Designing a minibinder against ribosomal protein uL23

The starting design is a 68-residue minibinder that lays its first helix across uL23, a large ribosomal subunit protein from Kosmotoga olearia, with its second helix contributing at the edge. Every structure and outcome here is computed, and none comes from a binding measurement.

The target sequence: MANPKLTLNDVLIRPIITEKSFSGEEYNKYTFEVHRDASKHLIKEAIEKIFNVKVEKINVINVKPKPKRRGIAVGRTRSWKKAVVTLVEGYRIKELEGQH

The starting binder sequence: PPAGPAAFMRRLEILIALRQFLIVREGEEVTEAEAIAYHRREKGYSDRDLRVLGELFREIMAERAAAQ

Modelled complex:
Amino acid sequence: MANPKLTLNDVLIRPIITEKSFSGEEYNKYTFEVHRDASKHLIKEAIEKIFNVKVEKINVINVKPKPKRRGIAVGRTRSWKKAVVTLVEGYRIKELEGQH
Amino acid sequence: PPAGPAAFMRRLEILIALRQFLIVREGEEVTEAEAIAYHRREKGYSDRDLRVLGELFREIMAERAAAQ
């Protein structure tokens, strides 16, 4: 078996929990940081297999770099990709239920 | 404020990494030692993270055994 650079092994990086994700009206929507090169198909497969759920749709957002200043150094935030995952009605990710 | 929100998030992060590791190796016999070695080498996990990973590994394997 191979351990390829961009397969299910590296697709999902971390869940993102924000004040908006606690709104309650969108309890079947979850946000993840994902690999920059991950496609919607690969993200869907990863979510469904990891959490044993069905995904209705995925919205991918490429978060662009922003200039930043820390002390005398000038740099920028790195670009990253996030996925807003909508599950099929009736499915939830129990590991992410609640605010923690 | 709830105790340990950072620990909760880190545990979820480790769980995701471990499940992805196992999915790629579906159909193989994978030991806890192999999972620990991979995440130490490839992901740079600390001893604390590896303790959590080992706990999660054992939970997953217990779930699989119960389902058979």
């Amino acid at each position: 078996m191979a351990n390829p650079k961009l397969t299910l092994n590296d697709v999902l990086i971390r869940p993102i929990i924000t004040e908006k994700s606690f709104s309650g009206e969108e309890y079947n929507k979850y946000t993840f940081e994902v690999h920059r090169d991950a496609s919607k198909h690969l993200i869907k497969e990863a979510i469904e297999k990891i959490f044993n759920v069905k995904v209705e749709k995925i919205n991918v957002i490429n978060v662009k770099p922003k200039p930043k200043r820390r002390g005398i150094a000038v740099g920028r935030t790195r670009s990253w990709k996030k996925a807003v995952v909508t599950l099929v009605e009736g499915y939830r990710i129990k590991e992410l239920e609640g605010q923690h | 404020p709830p105790a340990g929100p950072a620990a909760f998030m880190r545990r979820l992060e480790i769980l995701i990494a471990l499940r992805q590791f196992l999915i790629v190796r579906e159909g193989e016999e994978v030991t806890e030692a192999e999972a620990i070695a991979y995440h130490r080498r490839e992901k740079g996990y600390s001893d604390r993270d590896l303790r959590v990973l080992g706990e999660l590994f054992r939970e997953i394997m217990a779930e699989r055994a119960a389902a058979q």

Along the binder's first helix, M9, L12 and I16 gather around the target's P15, with I16 also reaching the target's L12, F32 and F51. Binder E13 forms a salt bridge with target R14, and binder L15 rests against target E95. Further along, binder R19 and I23 lie on target I50, while binder Q20 hydrogen bonds to the backbone of the target's N9, V11 and L12. From the second helix, Y38 hydrogen bonds to target N9 and K43 pairs with target D10.

Trial 1 combines L12V, I16W, R25Y and E28L, and predicted binding is much weaker. The model cannot place this binder reliably, so there are no new contacts to read. Binder L12 and I16 both lay against target P15. Valine shortens one, and tryptophan may crowd the hydrophobic patch under the other. These seem likelier causes than the mutations at R25, which only grazed target N9, or at E28, a loop residue clear of the target.

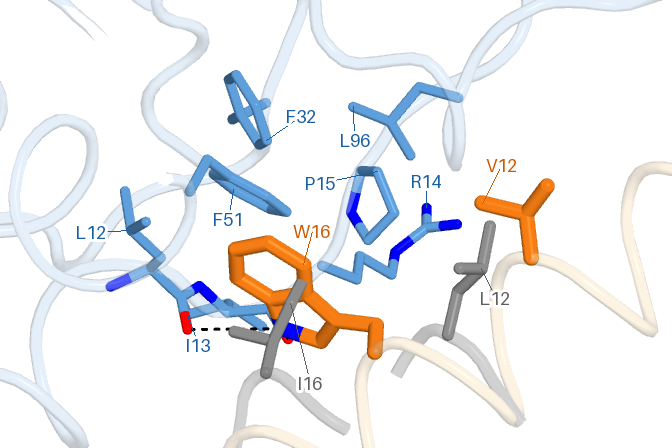
I16W and L12V near the target's P15, F32, F51 and L96, with old side chains in gray, new ones in orange and target residues in blue. These views use one predicted model apiece and draw its polar contacts as dashes; the description keeps to bonds found in a majority of the models.

Trial 2 makes Q20R and V24D, and predicted binding falls sharply, leaving the pose uncertain. Glutamine's amide can both donate and accept hydrogen bonds, which suits the target's backbone from N9 to L12, whereas arginine is longer and its side chain only donates. Aspartate puts a charge where binder V24 touched the target's L8 and N9. Either mutation could be responsible.

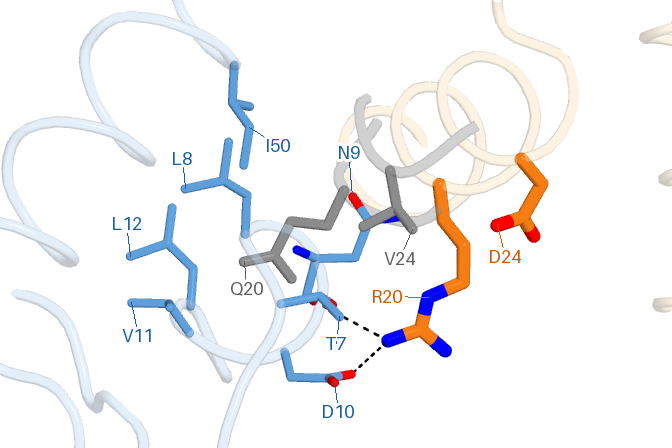
Q20R and V24D beside the target's L8, N9, V11, L12 and I50.

With E13R and K43Y, trial 3 gives weaker predicted binding. No dependable pose emerges, but both original residues made salt bridges. Arginine would set a positive charge beside target R14, and tyrosine has no charge to offer target D10.

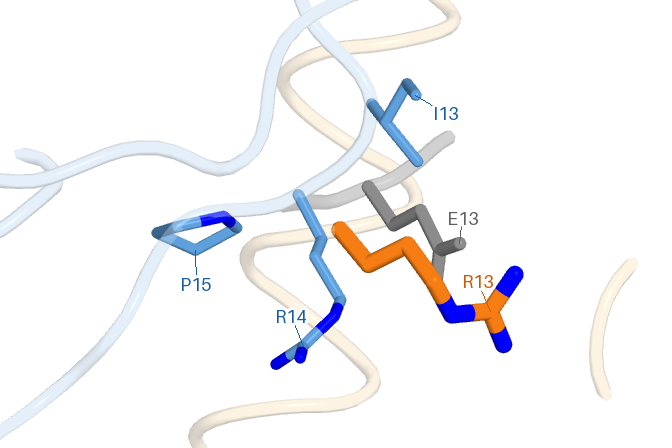
E13R next to the target's I13, R14 and P15.

In trial 4, R25D and E26I weaken predicted binding greatly, and the binder's placement is unclear. The old contacts do not explain this, since R25 only brushed target N9 and E26 stayed off the target. The mutations may instead disturb the end of the first helix and the loop after it.

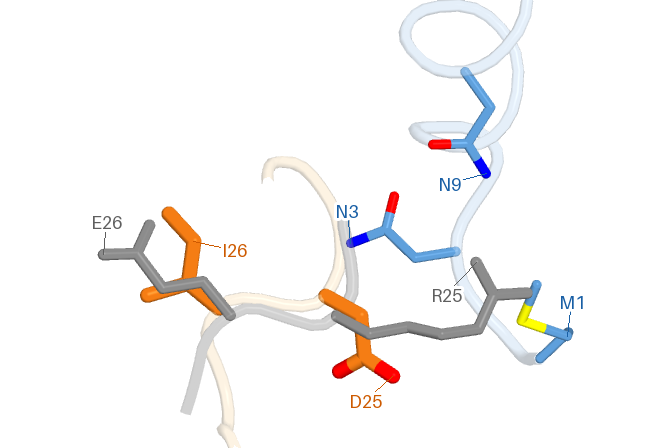
R25D and E26I with the target's M1, N3 and N9.

Trial 5 brings L12R, R19Y, R25N and E28K, and predicted binding is weaker. Binder R12 stays against the target's P15 and L96 and hydrogen bonds to the L96 backbone, but leaves E95. Binder Y19 keeps target I50, adds F51 and hydrogen bonds to E95. Neither N25 nor K28 engages the target. New hydrogen bonds do not guarantee a gain, and here the cost of placing a charge on a hydrophobic patch may outweigh them.

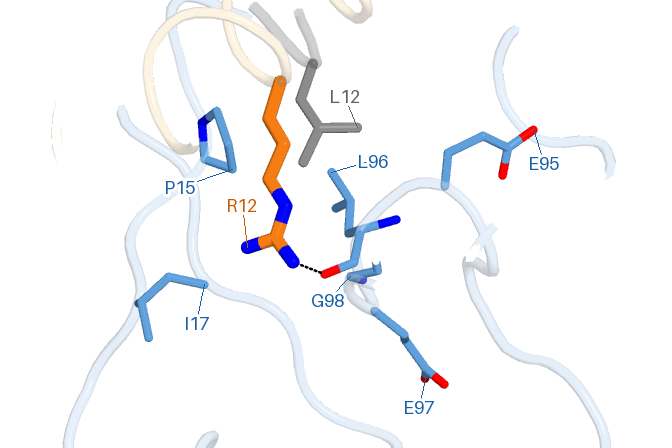
L12R among the target's P15, E95 and L96.

Trial 6 pairs E13Y with V24L, and the result is far weaker predicted binding with no trustworthy pose. Tyrosine gives up the charge that paired with target R14. Leucine is hydrophobic like valine but longer, and may not fit against the target's L8 and N9.

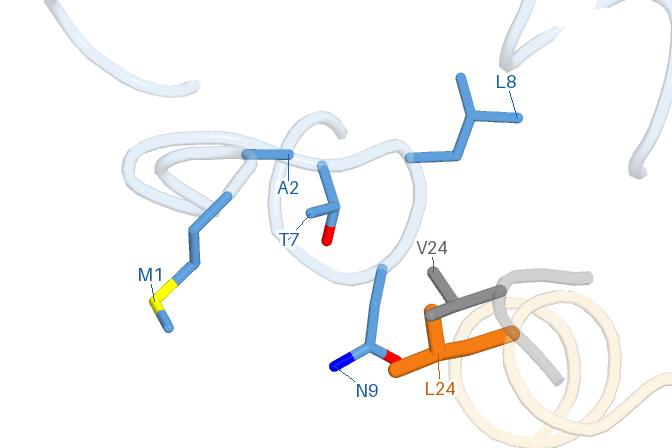
V24L near the target's T7, L8 and N9.

F8K and I16A, in trial 7, also make predicted binding much weaker, and the model settles on no clear arrangement. Binder F8 had no consistent contact, so suspicion falls on position 16. Alanine is probably too small to cover the surface formed by the target's L12, P15, F32 and F51, just as tryptophan may have been too large.

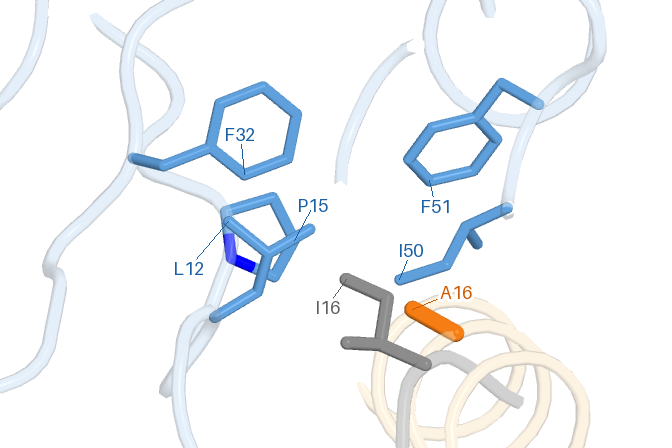
I16A facing the target's L12, P15, F32 and F51.

Trial 8 tries L12M and E28D, and predicted binding is essentially unchanged. Methionine, flexible and hydrophobic, meets the same target residues as leucine did: P15, E95 and L96. Binder position 28 remains away from the target. The mutations are tolerated but are not carried forward.

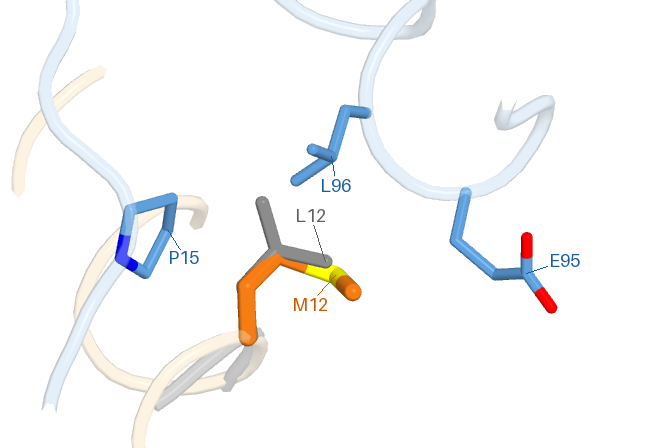
L12M against the target's P15, E95 and L96.

Trial 9 introduces F8Y, E13D, Q20I and R25A, and predicted binding drops a long way. The pose is again unresolved. Isoleucine's side chain cannot make the hydrogen bonds that binder Q20 made to the target's backbone, and aspartate keeps the charge of E13 with less reach toward target R14. Binder F8 and R25 had little or no contact to lose. Q20I is a plausible cause, though it is not tested alone.

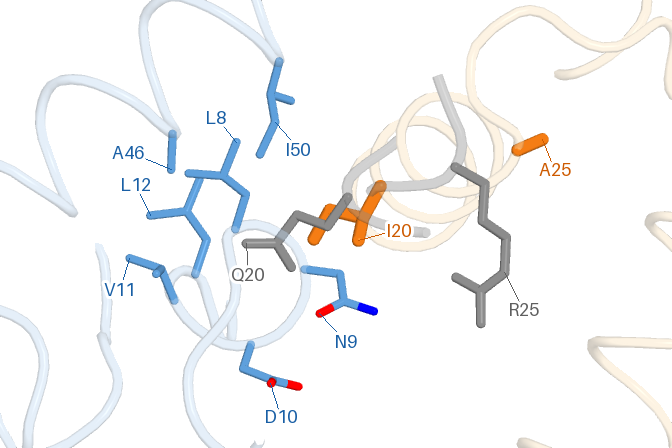
Q20I and R25A near the target's L8, N9, V11, L12 and I50.

Trial 10 makes R19K and I23L, and predicted binding is stronger. Binder R19 simply lay against target I50. Lysine keeps that contact, hydrogen bonds to the I50 backbone and forms a salt bridge with target E95. Binder L23 retains the target's K49 and I50 and also reaches L8. Both conservative swaps appear to refine the fit, so neither can take sole credit. The starting design gives way to this one as the best design so far.

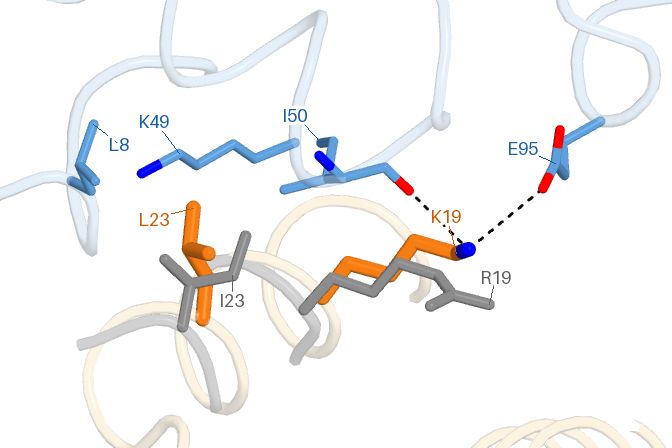
I23L and R19K with the target's L8, K49, I50 and E95.

In trial 11, M9L, L12N, E13L and L15M give weaker predicted binding than that design. Binder L9 keeps target I17 but loses P15. Binder N12 still touches the target's P15 and L96, now with a polar side chain. Position 13 stays against target R14, although its salt bridge is already absent in the best design so far, and binder M15 adds target F51 to its contact with E95. Poorer hydrophobic cover around P15 is a reasonable explanation.

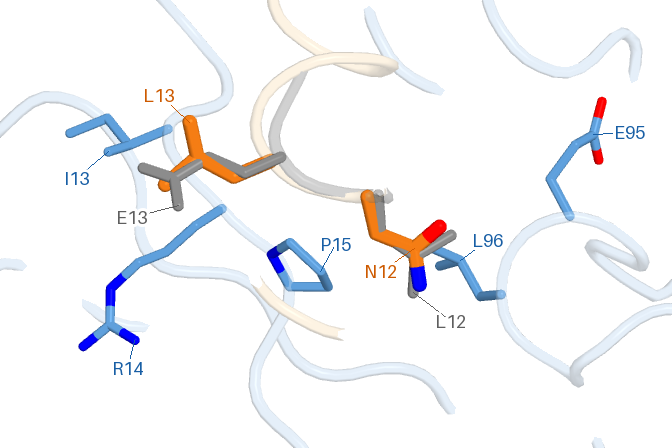
L12N and E13L around the target's R14, P15 and L96.

Trial 12 combines G4A and K43R, and predicted binding stays about the same. Binder position 4 is out of contact either way. Arginine preserves the salt bridge with target D10 and adds a hydrogen bond to the backbone of target N9, without an evident benefit. The pair is not kept.

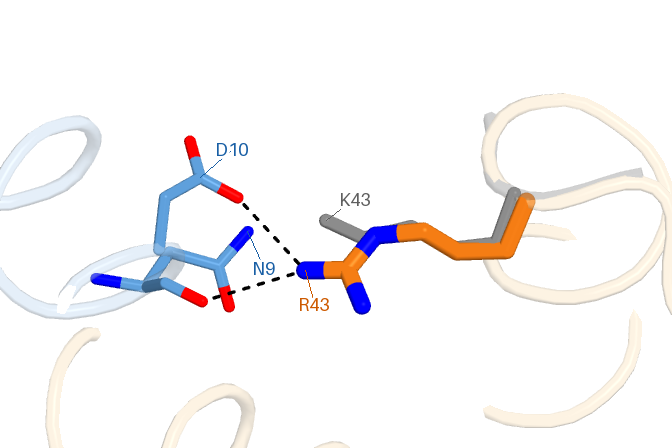
K43R beside the target's N9 and D10.

With P1S and A37E, trial 13 strengthens predicted binding. The contacts say little about why. Neither original residue engaged the target, and now binder S1 only skims target Q99 while E37, on the second helix, still makes no contact. The effect may be indirect, through the binder's own shape or charge. Both mutations join the best design so far.

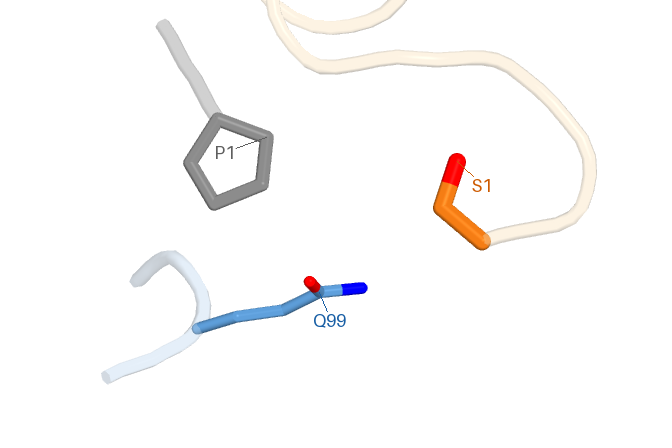
P1S near the target's Q99, with the old binder laid onto the new pose.

Trial 14 applies L15A and K19R, and predicted binding is much weaker. Alanine no longer reaches target E95, where leucine rested. Arginine at 19 keeps both the contact with target I50 and the salt bridge with E95, but binder L23 slips off I50. Since the charge pair survives, the lost bulk at 15 or a shift caused by the larger arginine could be to blame.

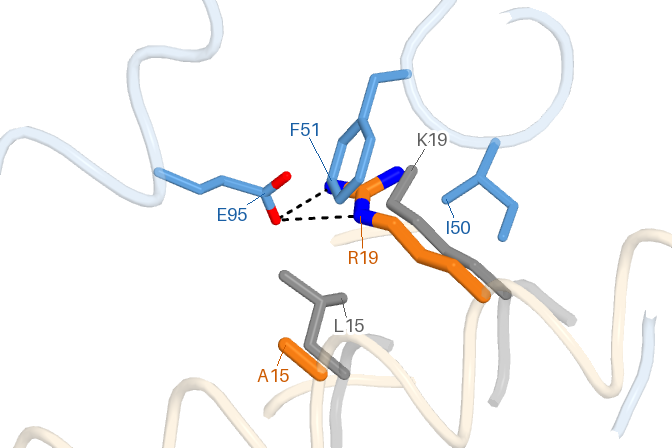
K19R and L15A by the target's I50, F51 and E95.

E13I and K19H, in trial 15, lower predicted binding steeply. Isoleucine still touches target R14 but cannot complement its charge, and binder I16 loses its own contact with R14. Histidine stays on target I50 without the salt bridge to E95, as might be expected of a shorter, mostly neutral side chain.

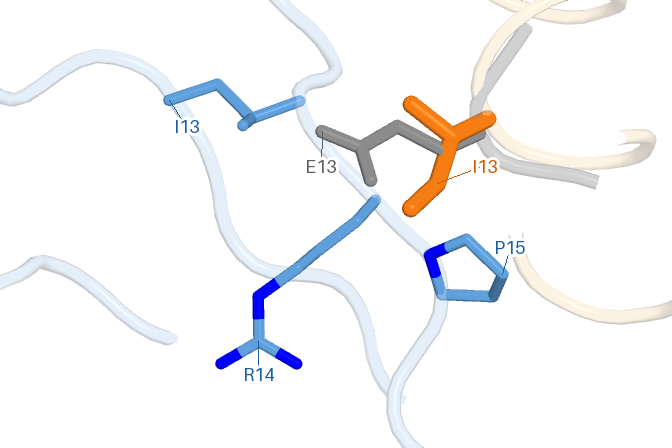
E13I alongside the target's I13, R14 and P15.

Trial 16 brings A3E, F8H, E34A and K43R, and predicted binding comes out stronger. At binder position 8, phenylalanine had come to rest on target G98, and histidine lies against Q99 instead. Binder R43 again holds target D10 and the N9 backbone, while positions 3 and 34 remain off the target. Binder K19 also regains its hydrogen bond to the backbone of target I50, absent from the preceding best design. K43R brought no gain alongside G4A, so it cannot simply be credited here. All four mutations are carried into the best design so far.

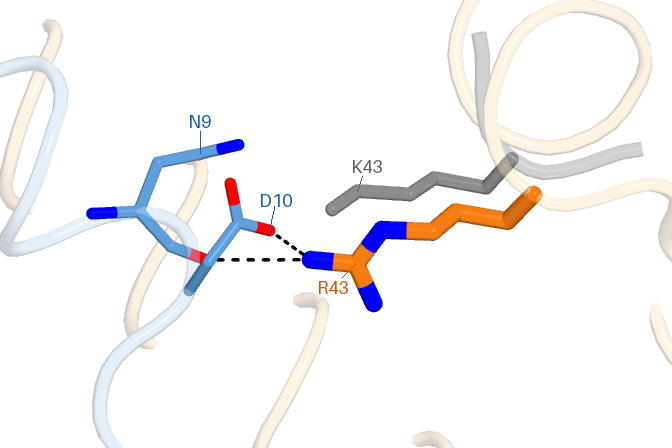
K43R with the target's N9 and D10.

Trial 17 makes M9I and K19N, and predicted binding is far weaker. Binder I9 loses target P15 and only brushes I17. Asparagine stays against target I50 but loses both the backbone hydrogen bond and the salt bridge to E95. Elsewhere, binder L23 leaves I50, and binder R25 and R43 lose hydrogen bonds to target N9. Binder L12 picks up target E95 and binder F21 makes a backbone hydrogen bond to N9, evidently without compensating. Shortening both side chains seems to unsettle the wider interface.

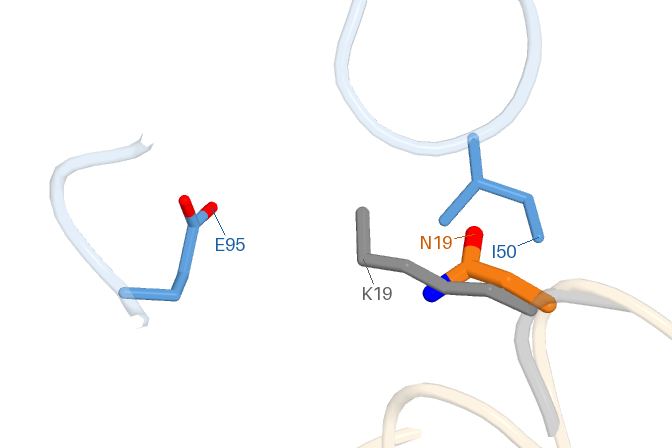
K19N near the target's I50 and E95.

The best design overall comes from trial 16 and carries P1S, A3E, F8H, R19K, I23L, E34A, A37E and K43R. Its predicted binding is much stronger than that of the starting design, and its interface is modelled with confidence.

The final binder sequence: SPEGPAAHMRRLEILIALKQFLLVREGEEVTEAAAIEYHRRERGYSDRDLRVLGELFREIMAERAAAQ

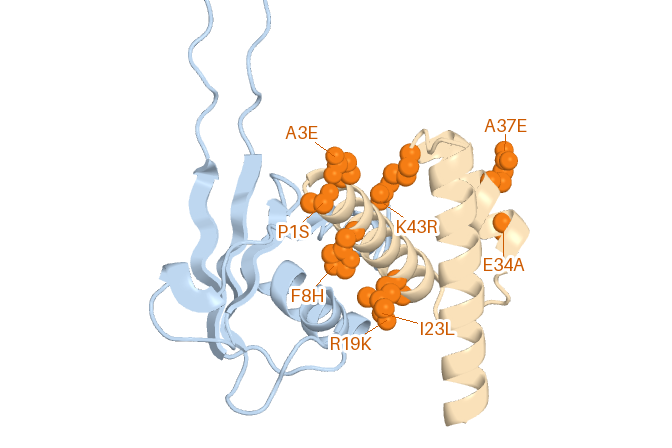
The whole final complex, with the target in pale blue, the binder in pale orange and side chains that differ from the start as orange spheres.

For this target, the predictions favor medium-sized hydrophobic side chains around its P15: methionine at binder position 9, leucine or methionine at 12 and isoleucine at 16. They favor glutamine at 20 to hydrogen bond with the target's backbone at N9, V11 and L12, and lysine at 19 to link the target's I50 and E95. Leucines at 15 and 23 cover the target's E95 and I50, valine at 24 sits by its L8 and N9, and glutamate at 13 faces its R14. Binder R25 and Y38 hydrogen bond to target N9, and arginine or lysine at 43 pairs with target D10.

The same predictions argue against polar or charged residues at binder position 12, much larger or smaller ones at 16, alanine at 15, and short, neutral ones at 19. Every trial that replaces M9, E13, Q20, V24 or R25 also fares worse. Because mutations always come in groups, these preferences are inferences, and they are most persuasive where the contacts and the chemistry agree.